A leucine ringed by other greasy side chains sits at the heart of this helical site, with an arginine, an asparagine and a lysine nearby and a patch of phenylalanines farther along. It belongs to an Exportin-1/Importin-beta-like domain-containing protein from Bilateria, here paired with a 73-residue minibinder.

Target sequence: TFISDIVGASRTSESLCQNNMIILKLLSEEVFDFSSGQMTQVKAKHLKDSMCNEFSQIFQLCQFVMENSQNAPLVHATLETLLRFLNWIPLGYIFETKLISTLVYKFLNVPMFRNVTLKCLTEIAGVSVSQYEEQFVNLFTLTMCQLKQVCIYIYI

Starting binder: DEDEEDIAEFAEILFAFAKKWARKFGKINKKGIDEFKRIQKKFEKARKDRDTKEGIFKIFEALFEFYELYMKN

Every structure and verdict on binding below is computed, and none is measured. The best design so far is called the template, and each round mutates it and is judged against it. All mutations are in the binder, and every residue cited with a number above 100 is the target's.

The central leucine is Leu118, covered at the outset by Phe10, Ile13, Leu14 and Phe17 from the binder's first helix. Acidic residues near the binder's N-terminus meet Arg114, Asn115 and Lys119, while its third helix lays aromatic rings along the target from Phe140 to Tyr155.

## Round 1: positions 17, 63 and 67

With p.Phe17Ile, p.Leu63Ile and p.Tyr67Gln, predicted affinity falls sharply. In the template, Phe17 nestles among the target's Leu118, Leu121, Thr122, Thr143 and Leu147, Tyr67 rests on Met144, and Leu63 just grazes that methionine. The variant cannot be placed reliably. Removing two rings probably strips away too much nonpolar surface, though no single mutation can be blamed. The starting design remains the template.

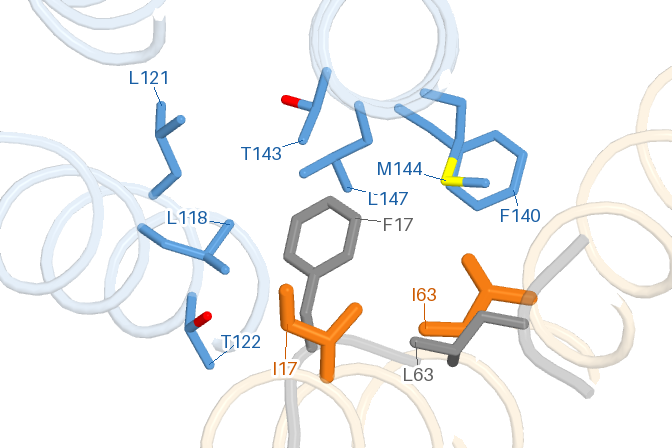
Binder mutations p.Phe17Ile and p.Leu63Ile near target Leu118, Thr122, Met144 and Leu147, with old side chains gray, new ones orange and target residues blue. Here and below, any dashes link polar atoms that lie close in one sampled model; the discussion ignores those that don't recur across predictions.

## Round 2: positions 14 and 63

The pair p.Leu14Thr and p.Leu63Ala is predicted to boost binding greatly. Thr14 only brushes the target's Leu118 and Leu147, which Leu14 pressed against, and position 63 stays at the fringe of Met144. The gains come elsewhere: the binder's Ala18 reaches Met144, Phe64 reaches Leu147, and Glu68 forms a salt bridge with Lys148, although Phe10 loses Cys151. Smaller side chains may let their neighbours settle more snugly onto the target. Both mutations enter the template, with the credit undivided.

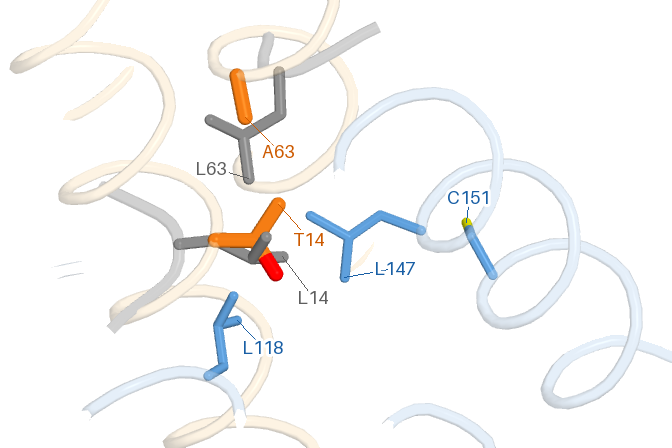
Binder mutations p.Leu14Thr and p.Leu63Ala beside target Leu118, Leu147 and Cys151.

## Round 3: positions 2, 9 and 20

After p.Glu2Gly, p.Glu9Thr and p.Lys20Trp, the binder is far less likely to bind, by the model. The template's Glu2 pairs with the target's Arg114, Glu9 bonds to Asn115 and Lys119, and Lys20 lies across Thr122, Ala125 and Gly126. No dependable complex emerges for the variant. Lost charge pairs could be responsible, as could a bulky indole where a flexible chain used to lie.

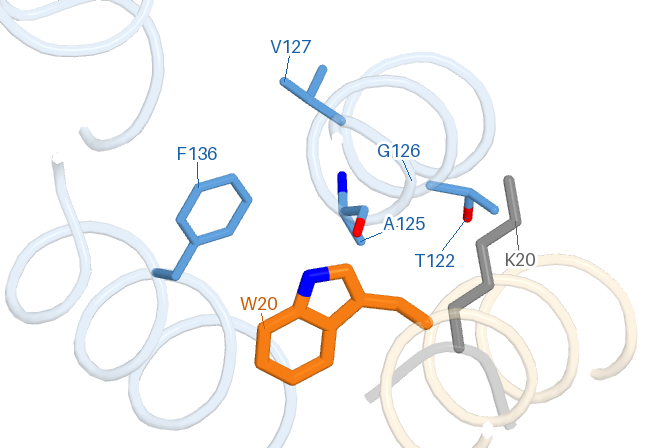
Binder mutation p.Lys20Trp, laid onto the template's pose, by target Thr122, Ala125 and Gly126.

## Round 4: positions 9, 20 and 70

Combining p.Glu9Tyr, p.Lys20Tyr and p.Tyr70Phe makes predicted affinity decrease steeply. Tyr70 has no consistent target partner in this template, so suspicion falls on the other two sites. Again the acid facing Lys119 is gone, a ring replaces the lysine over Ala125, and the binding arrangement is uncertain. Because these changes coincide in both rounds, their effects cannot be separated.

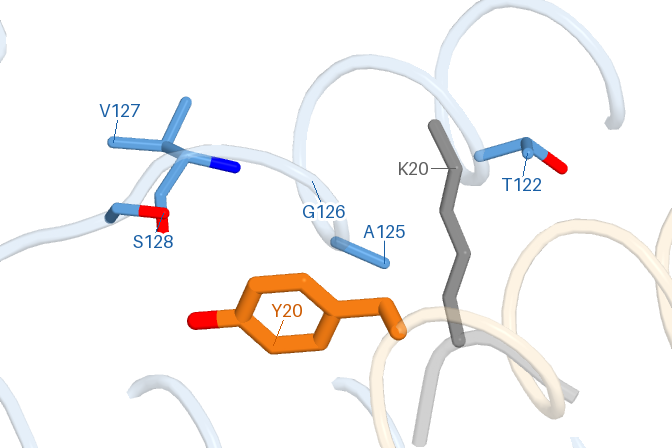
Binder mutation p.Lys20Tyr, superposed on the template's pose, near target Thr122, Ala125 and Gly126.

## Round 5: positions 2 and 9

Mutations p.Glu2Pro and p.Glu9Asp leave predicted affinity about level. Pro2 lets go of the target's Pro111 and Arg114, and the shorter Asp9 merely skims Asn115, without the bridge to Lys119. The binder's Phe10 picks up Asn115 while Phe25 loses Phe136. Neither salt bridge appears essential, perhaps because water competes well for exposed charges, though position 9 is still acidic. The template is unchanged.

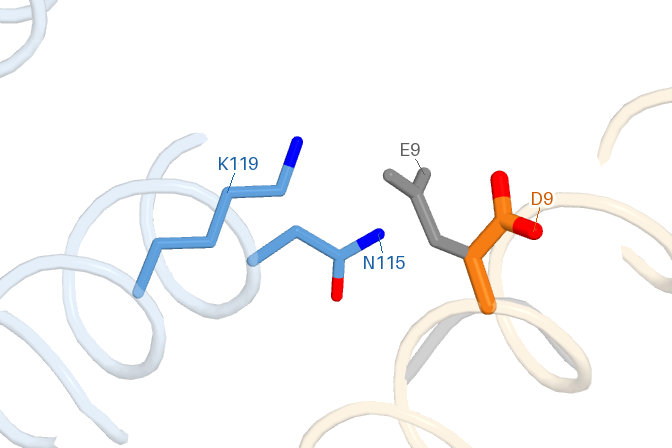
Binder mutation p.Glu9Asp opposite target Asn115 and Lys119.

## Round 6: positions 2 and 63

Together, p.Glu2Arg and p.Ala63Asn are predicted to diminish binding severely. Arg2 finds no lasting partner and brings a positive charge toward the target's Arg114. Asn63 makes fuller contact with Met144 than alanine did, but Ala18 loses Met144, Phe64 loses Leu147 and Phe25 loses Phe136. The first two of those contacts appeared in round 2, which suggests that a larger, polar residue at 63 spoils the close fit. Charge repulsion may contribute too.

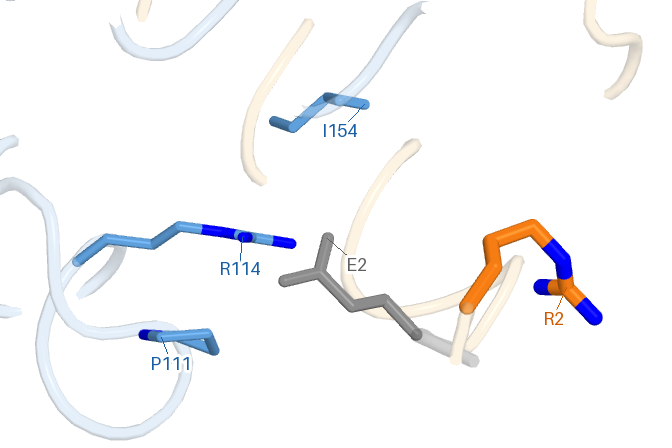
Binder mutation p.Glu2Arg near target Pro111 and Arg114.

## Round 7: positions 2 and 57

With p.Glu2Asp and p.Phe57Tyr, the binder is about as likely to bind as before, by the model. Asp2 keeps its charge but no longer holds the target's Arg114. In the third helix, Tyr57 exchanges the phenylalanine's nonpolar contact with Tyr155 for a hydrogen bond involving the backbone. Both ends of the interface seem to allow conservative changes, and neither mutation is kept.

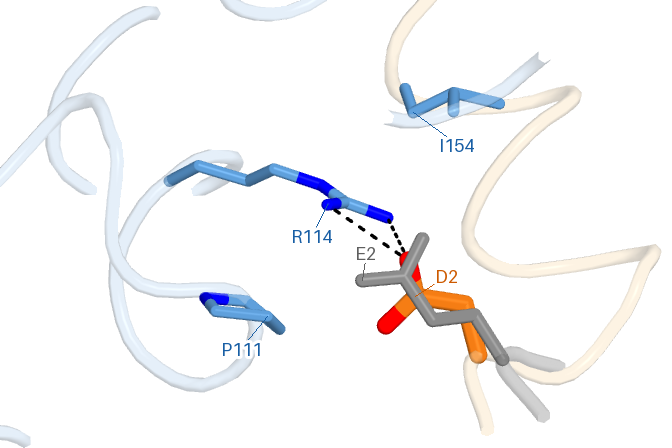
Binder mutation p.Glu2Asp with target Pro111 and Arg114.

## Round 8: positions 6, 25 and 53

On introducing p.Asp6His, p.Phe25Asn and p.Lys53Met, predicted affinity falls a long way. The binder adopts a different pose. His6 keeps a hydrogen bond to the target's Asn115 and leans on Leu118 and Lys119, while Met53 engages Cys151, Ile154 and Tyr155. Asn25, however, abandons Phe136 and Val137 for a glancing touch on Glu133. Losing that hydrophobic anchor may help dislodge the helix, and the new contacts evidently do not compensate.

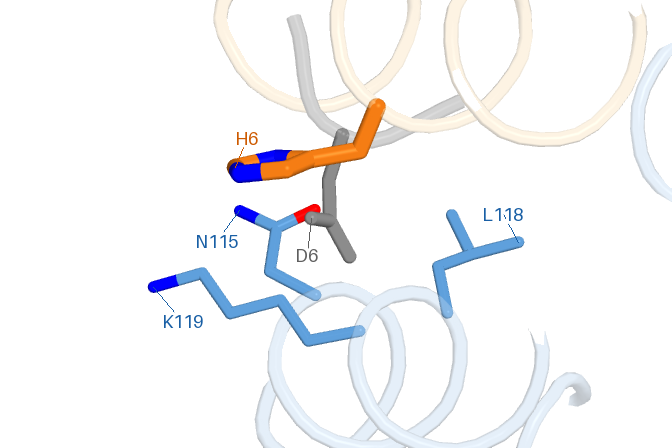
Binder mutation p.Asp6His by target Asn115, Leu118 and Lys119, with the old binder laid onto the new pose.

## Round 9: positions 13 and 17

The substitutions p.Ile13Leu and p.Phe17Leu make predicted affinity decrease. Leu13 meets the same target residues as isoleucine: Asn115, Leu118 and Lys119. Leu17 retains Leu118 and Thr122 but falls short of Leu121, Ala125, Leu139, Phe140, Thr143 and Met144. The likely cost is an underfilled pocket, since leucine has the greasiness of phenylalanine without its reach.

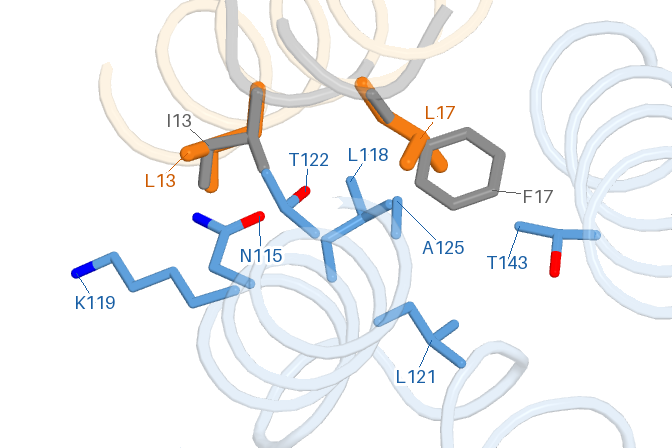
Binder mutations p.Phe17Leu and p.Ile13Leu among target Asn115, Leu118, Leu121 and Thr122.

## Round 10: positions 13, 16 and 57

A design carrying p.Ile13Phe, p.Ala16Leu and p.Phe57Gln is less likely to bind, by the model. Phe13 gains no new partners, and Leu16 loses alanine's faint contact with the target's Thr122. Gln57 stays against Tyr155 and adds a backbone hydrogen bond, while the bridge from Glu9 to Lys119 disappears. That bridge was dispensable in round 5, so the contacts do not clearly explain the decline.

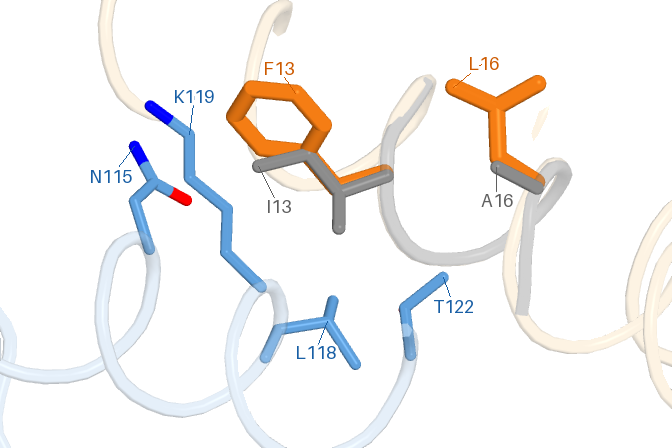
Binder mutations p.Ile13Phe and p.Ala16Leu facing target Leu118, Lys119 and Thr122.

## Round 11: positions 7 and 13

Predicted affinity holds steady with p.Ile7Arg and p.Ile13Leu. Arg7 still lies against the target's Ile154, presumably using the hydrocarbon part of its side chain, and Leu13 again preserves its contacts. Tolerance of Leu13 here points to p.Phe17Leu as the probable cause of the drop in round 9. The template stays as it is.

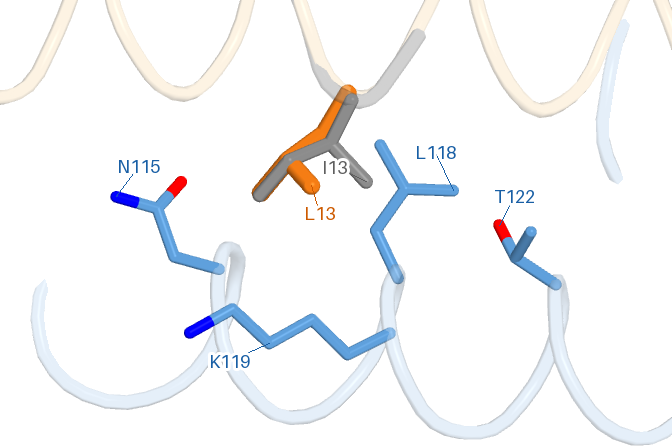
Binder mutation p.Ile13Leu against target Asn115, Leu118 and Lys119.

## Round 12: positions 17, 24 and 57

The set p.Phe17Thr, p.Lys24Asn and p.Phe57Ile is predicted to diminish binding markedly. Thr17 hydrogen-bonds to the target's Thr122 but vacates the rest of the pocket. Asn24 bonds to the backbone of Ala125 and Val127 while giving up lysine's contact with Phe136, and Ile57 still meets Tyr155. Added hydrogen bonds seem poor payment for the buried ring, in keeping with the other replacements of Phe17.

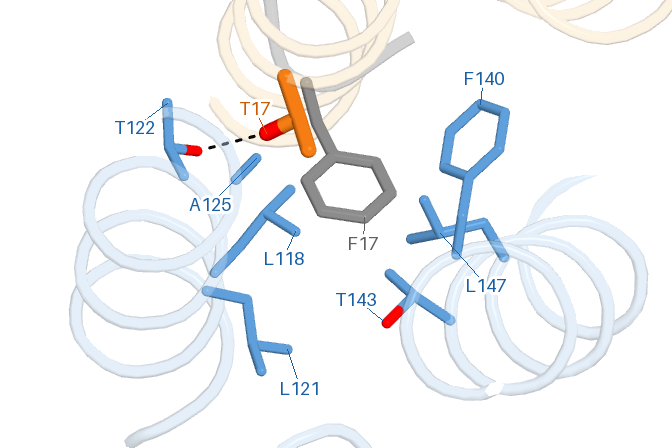
Binder mutation p.Phe17Thr amid target Leu118, Leu121, Thr122 and Phe140.

## Round 13: positions 2 and 25

When p.Glu2Tyr accompanies p.Phe25Ile, predicted affinity falls. Tyr2 releases the target's Pro111 and Arg114, and Ile25 keeps Phe136 but misses Val137. Since proline and aspartate lose the same contacts at position 2 without apparent harm, the smaller side chain at 25 is the likelier cause.

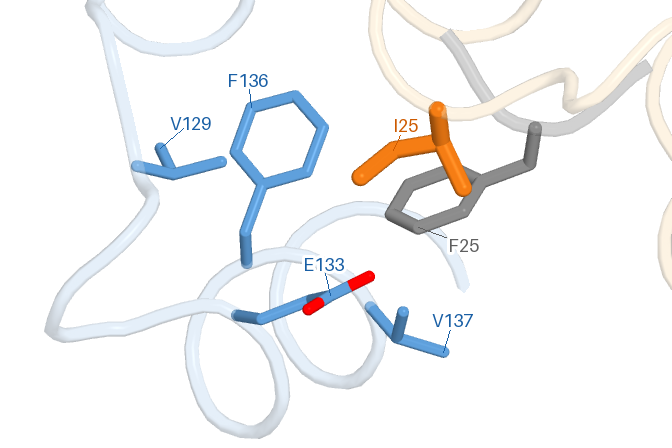
Binder mutation p.Phe25Ile beside target Phe136 and Val137.

## Round 14: positions 20, 21 and 53

With p.Lys20Leu, p.Trp21Gly and p.Lys53Met, predicted affinity rises. Leu20 keeps only Ala125 of lysine's target partners, and Met53 just brushes Ile154. Trp21 spanned Ala125, Phe136, Val137, Leu139 and Phe140, whereas glycine scarcely reaches Phe140.

Meanwhile the binder's Phe25 gains Phe140, Phe10 gains Leu108, and Lys24 adds a hydrogen bond to the Ala125 backbone, though Lys24 loses Phe136 and Glu68 loses Lys148. Removing the indole may let the helix seat better, but no variant isolates that change. All three mutations join the template.

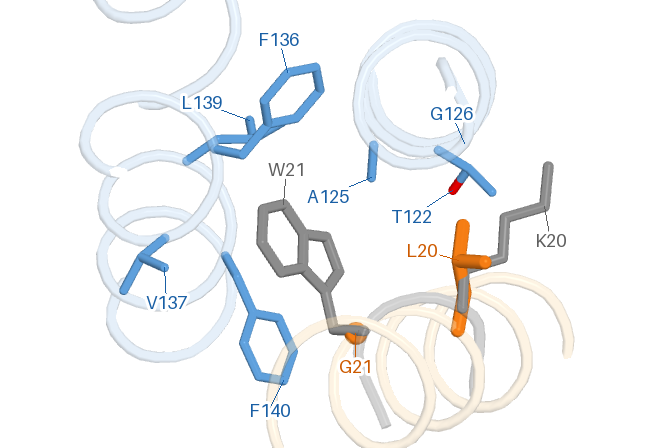
Binder mutations p.Lys20Leu and p.Trp21Gly over target Ala125, Phe136 and Phe140.

## Round 15: positions 23, 25 and 64

Adding p.Arg23Asn, p.Phe25Met and p.Phe64Lys leaves the binder much less likely to bind, by the model. Position 23 has no regular target contact either way, and Met25 holds Phe136 and Phe140 but drops Val137. Lys64 forfeits the ring's whole seat on Met144, Leu147, Lys148 and Cys151, and Phe57 slips off Ile154 and Tyr155. A charge probably suits this greasy stretch badly, especially beside Lys148, and new polar contacts from Asp6 do not make up the loss.

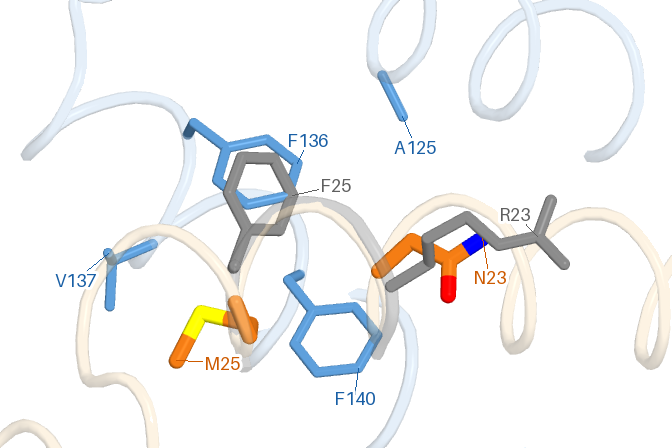
Binder mutations p.Phe25Met and p.Arg23Asn, shown with target Phe136, Val137 and Phe140.

## Round 16: positions 9, 10 and 18

Under p.Glu9Val, p.Phe10Met and p.Ala18Glu, predicted affinity decreases sharply. The pose shifts, and Val9 trades its polar bonds for nonpolar contact with the target's Leu118 and Lys119. Met10 keeps Leu118, Leu147 and Val150 but loses Leu108, Arg114 and Ile154, while Glu18 leaves Met144. A slimmer anchor and a charge at a close-fitting spot are both plausible causes.

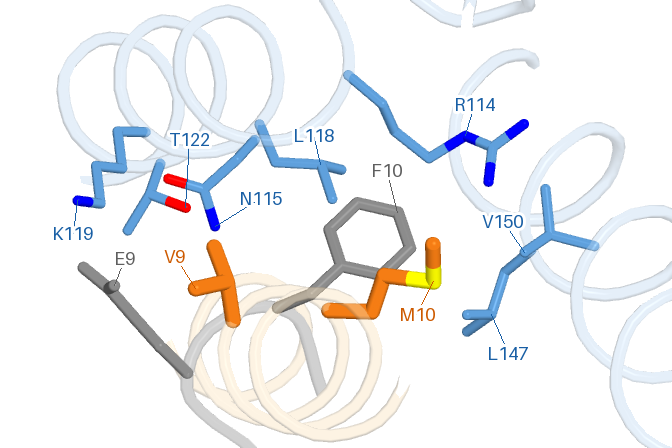
Binder mutations p.Phe10Met and p.Glu9Val near target Leu118, Lys119, Leu147 and Val150, with the old binder laid onto the new pose.

## The resulting complex

The best design overall comes from round 14 and carries p.Leu14Thr, p.Lys20Leu, p.Trp21Gly, p.Lys53Met and p.Leu63Ala. Its interface is modelled with confidence, and its predicted affinity is far above that of the starting binder.

Final binder: DEDEEDIAEFAEITFAFAKLGARKFGKINKKGIDEFKRIQKKFEKARKDRDTMEGIFKIFEAAFEFYELYMKN

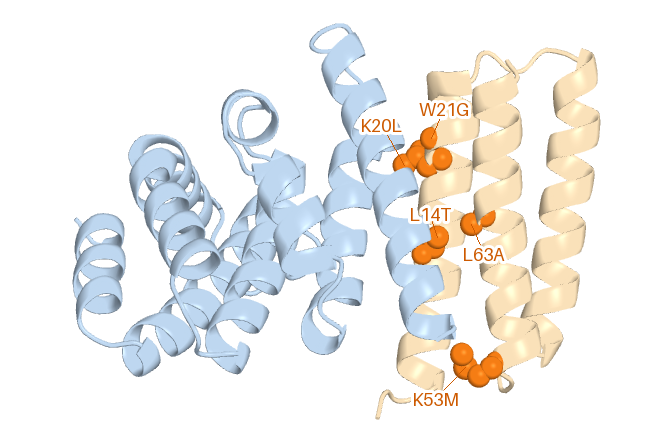
The whole final complex, with the target pale blue, the binder pale orange and side chains that differ from the start as orange spheres.

## What the target wants

The predictions favor a row of aromatic anchors on the binder. The best supported is Phe17, in the pocket lined by the target's Leu118, Leu121, Thr122 and Phe140. Phe10 covers Leu118, Leu147 and Ile154, Phe25 covers Phe136, Val137 and Phe140, and Phe64 and Tyr67 sit on Met144. Every variant that replaces one of these rings fares worse, though always with other mutations present.

Between the anchors, the predictions favor small residues, as in Thr14, Ala18, Gly21 and Ala63, with isoleucine or leucine at 13 and leucine rather than a ring at 20. The edges are more forgiving: position 7 accepts arginine, position 57 accepts tyrosine, and individual salt bridges can go, although every variant without an acid at 9 fares poorly. The changes to avoid are shrinking an anchor, crowding its neighbours, and putting polar or charged groups against the hydrophobic face.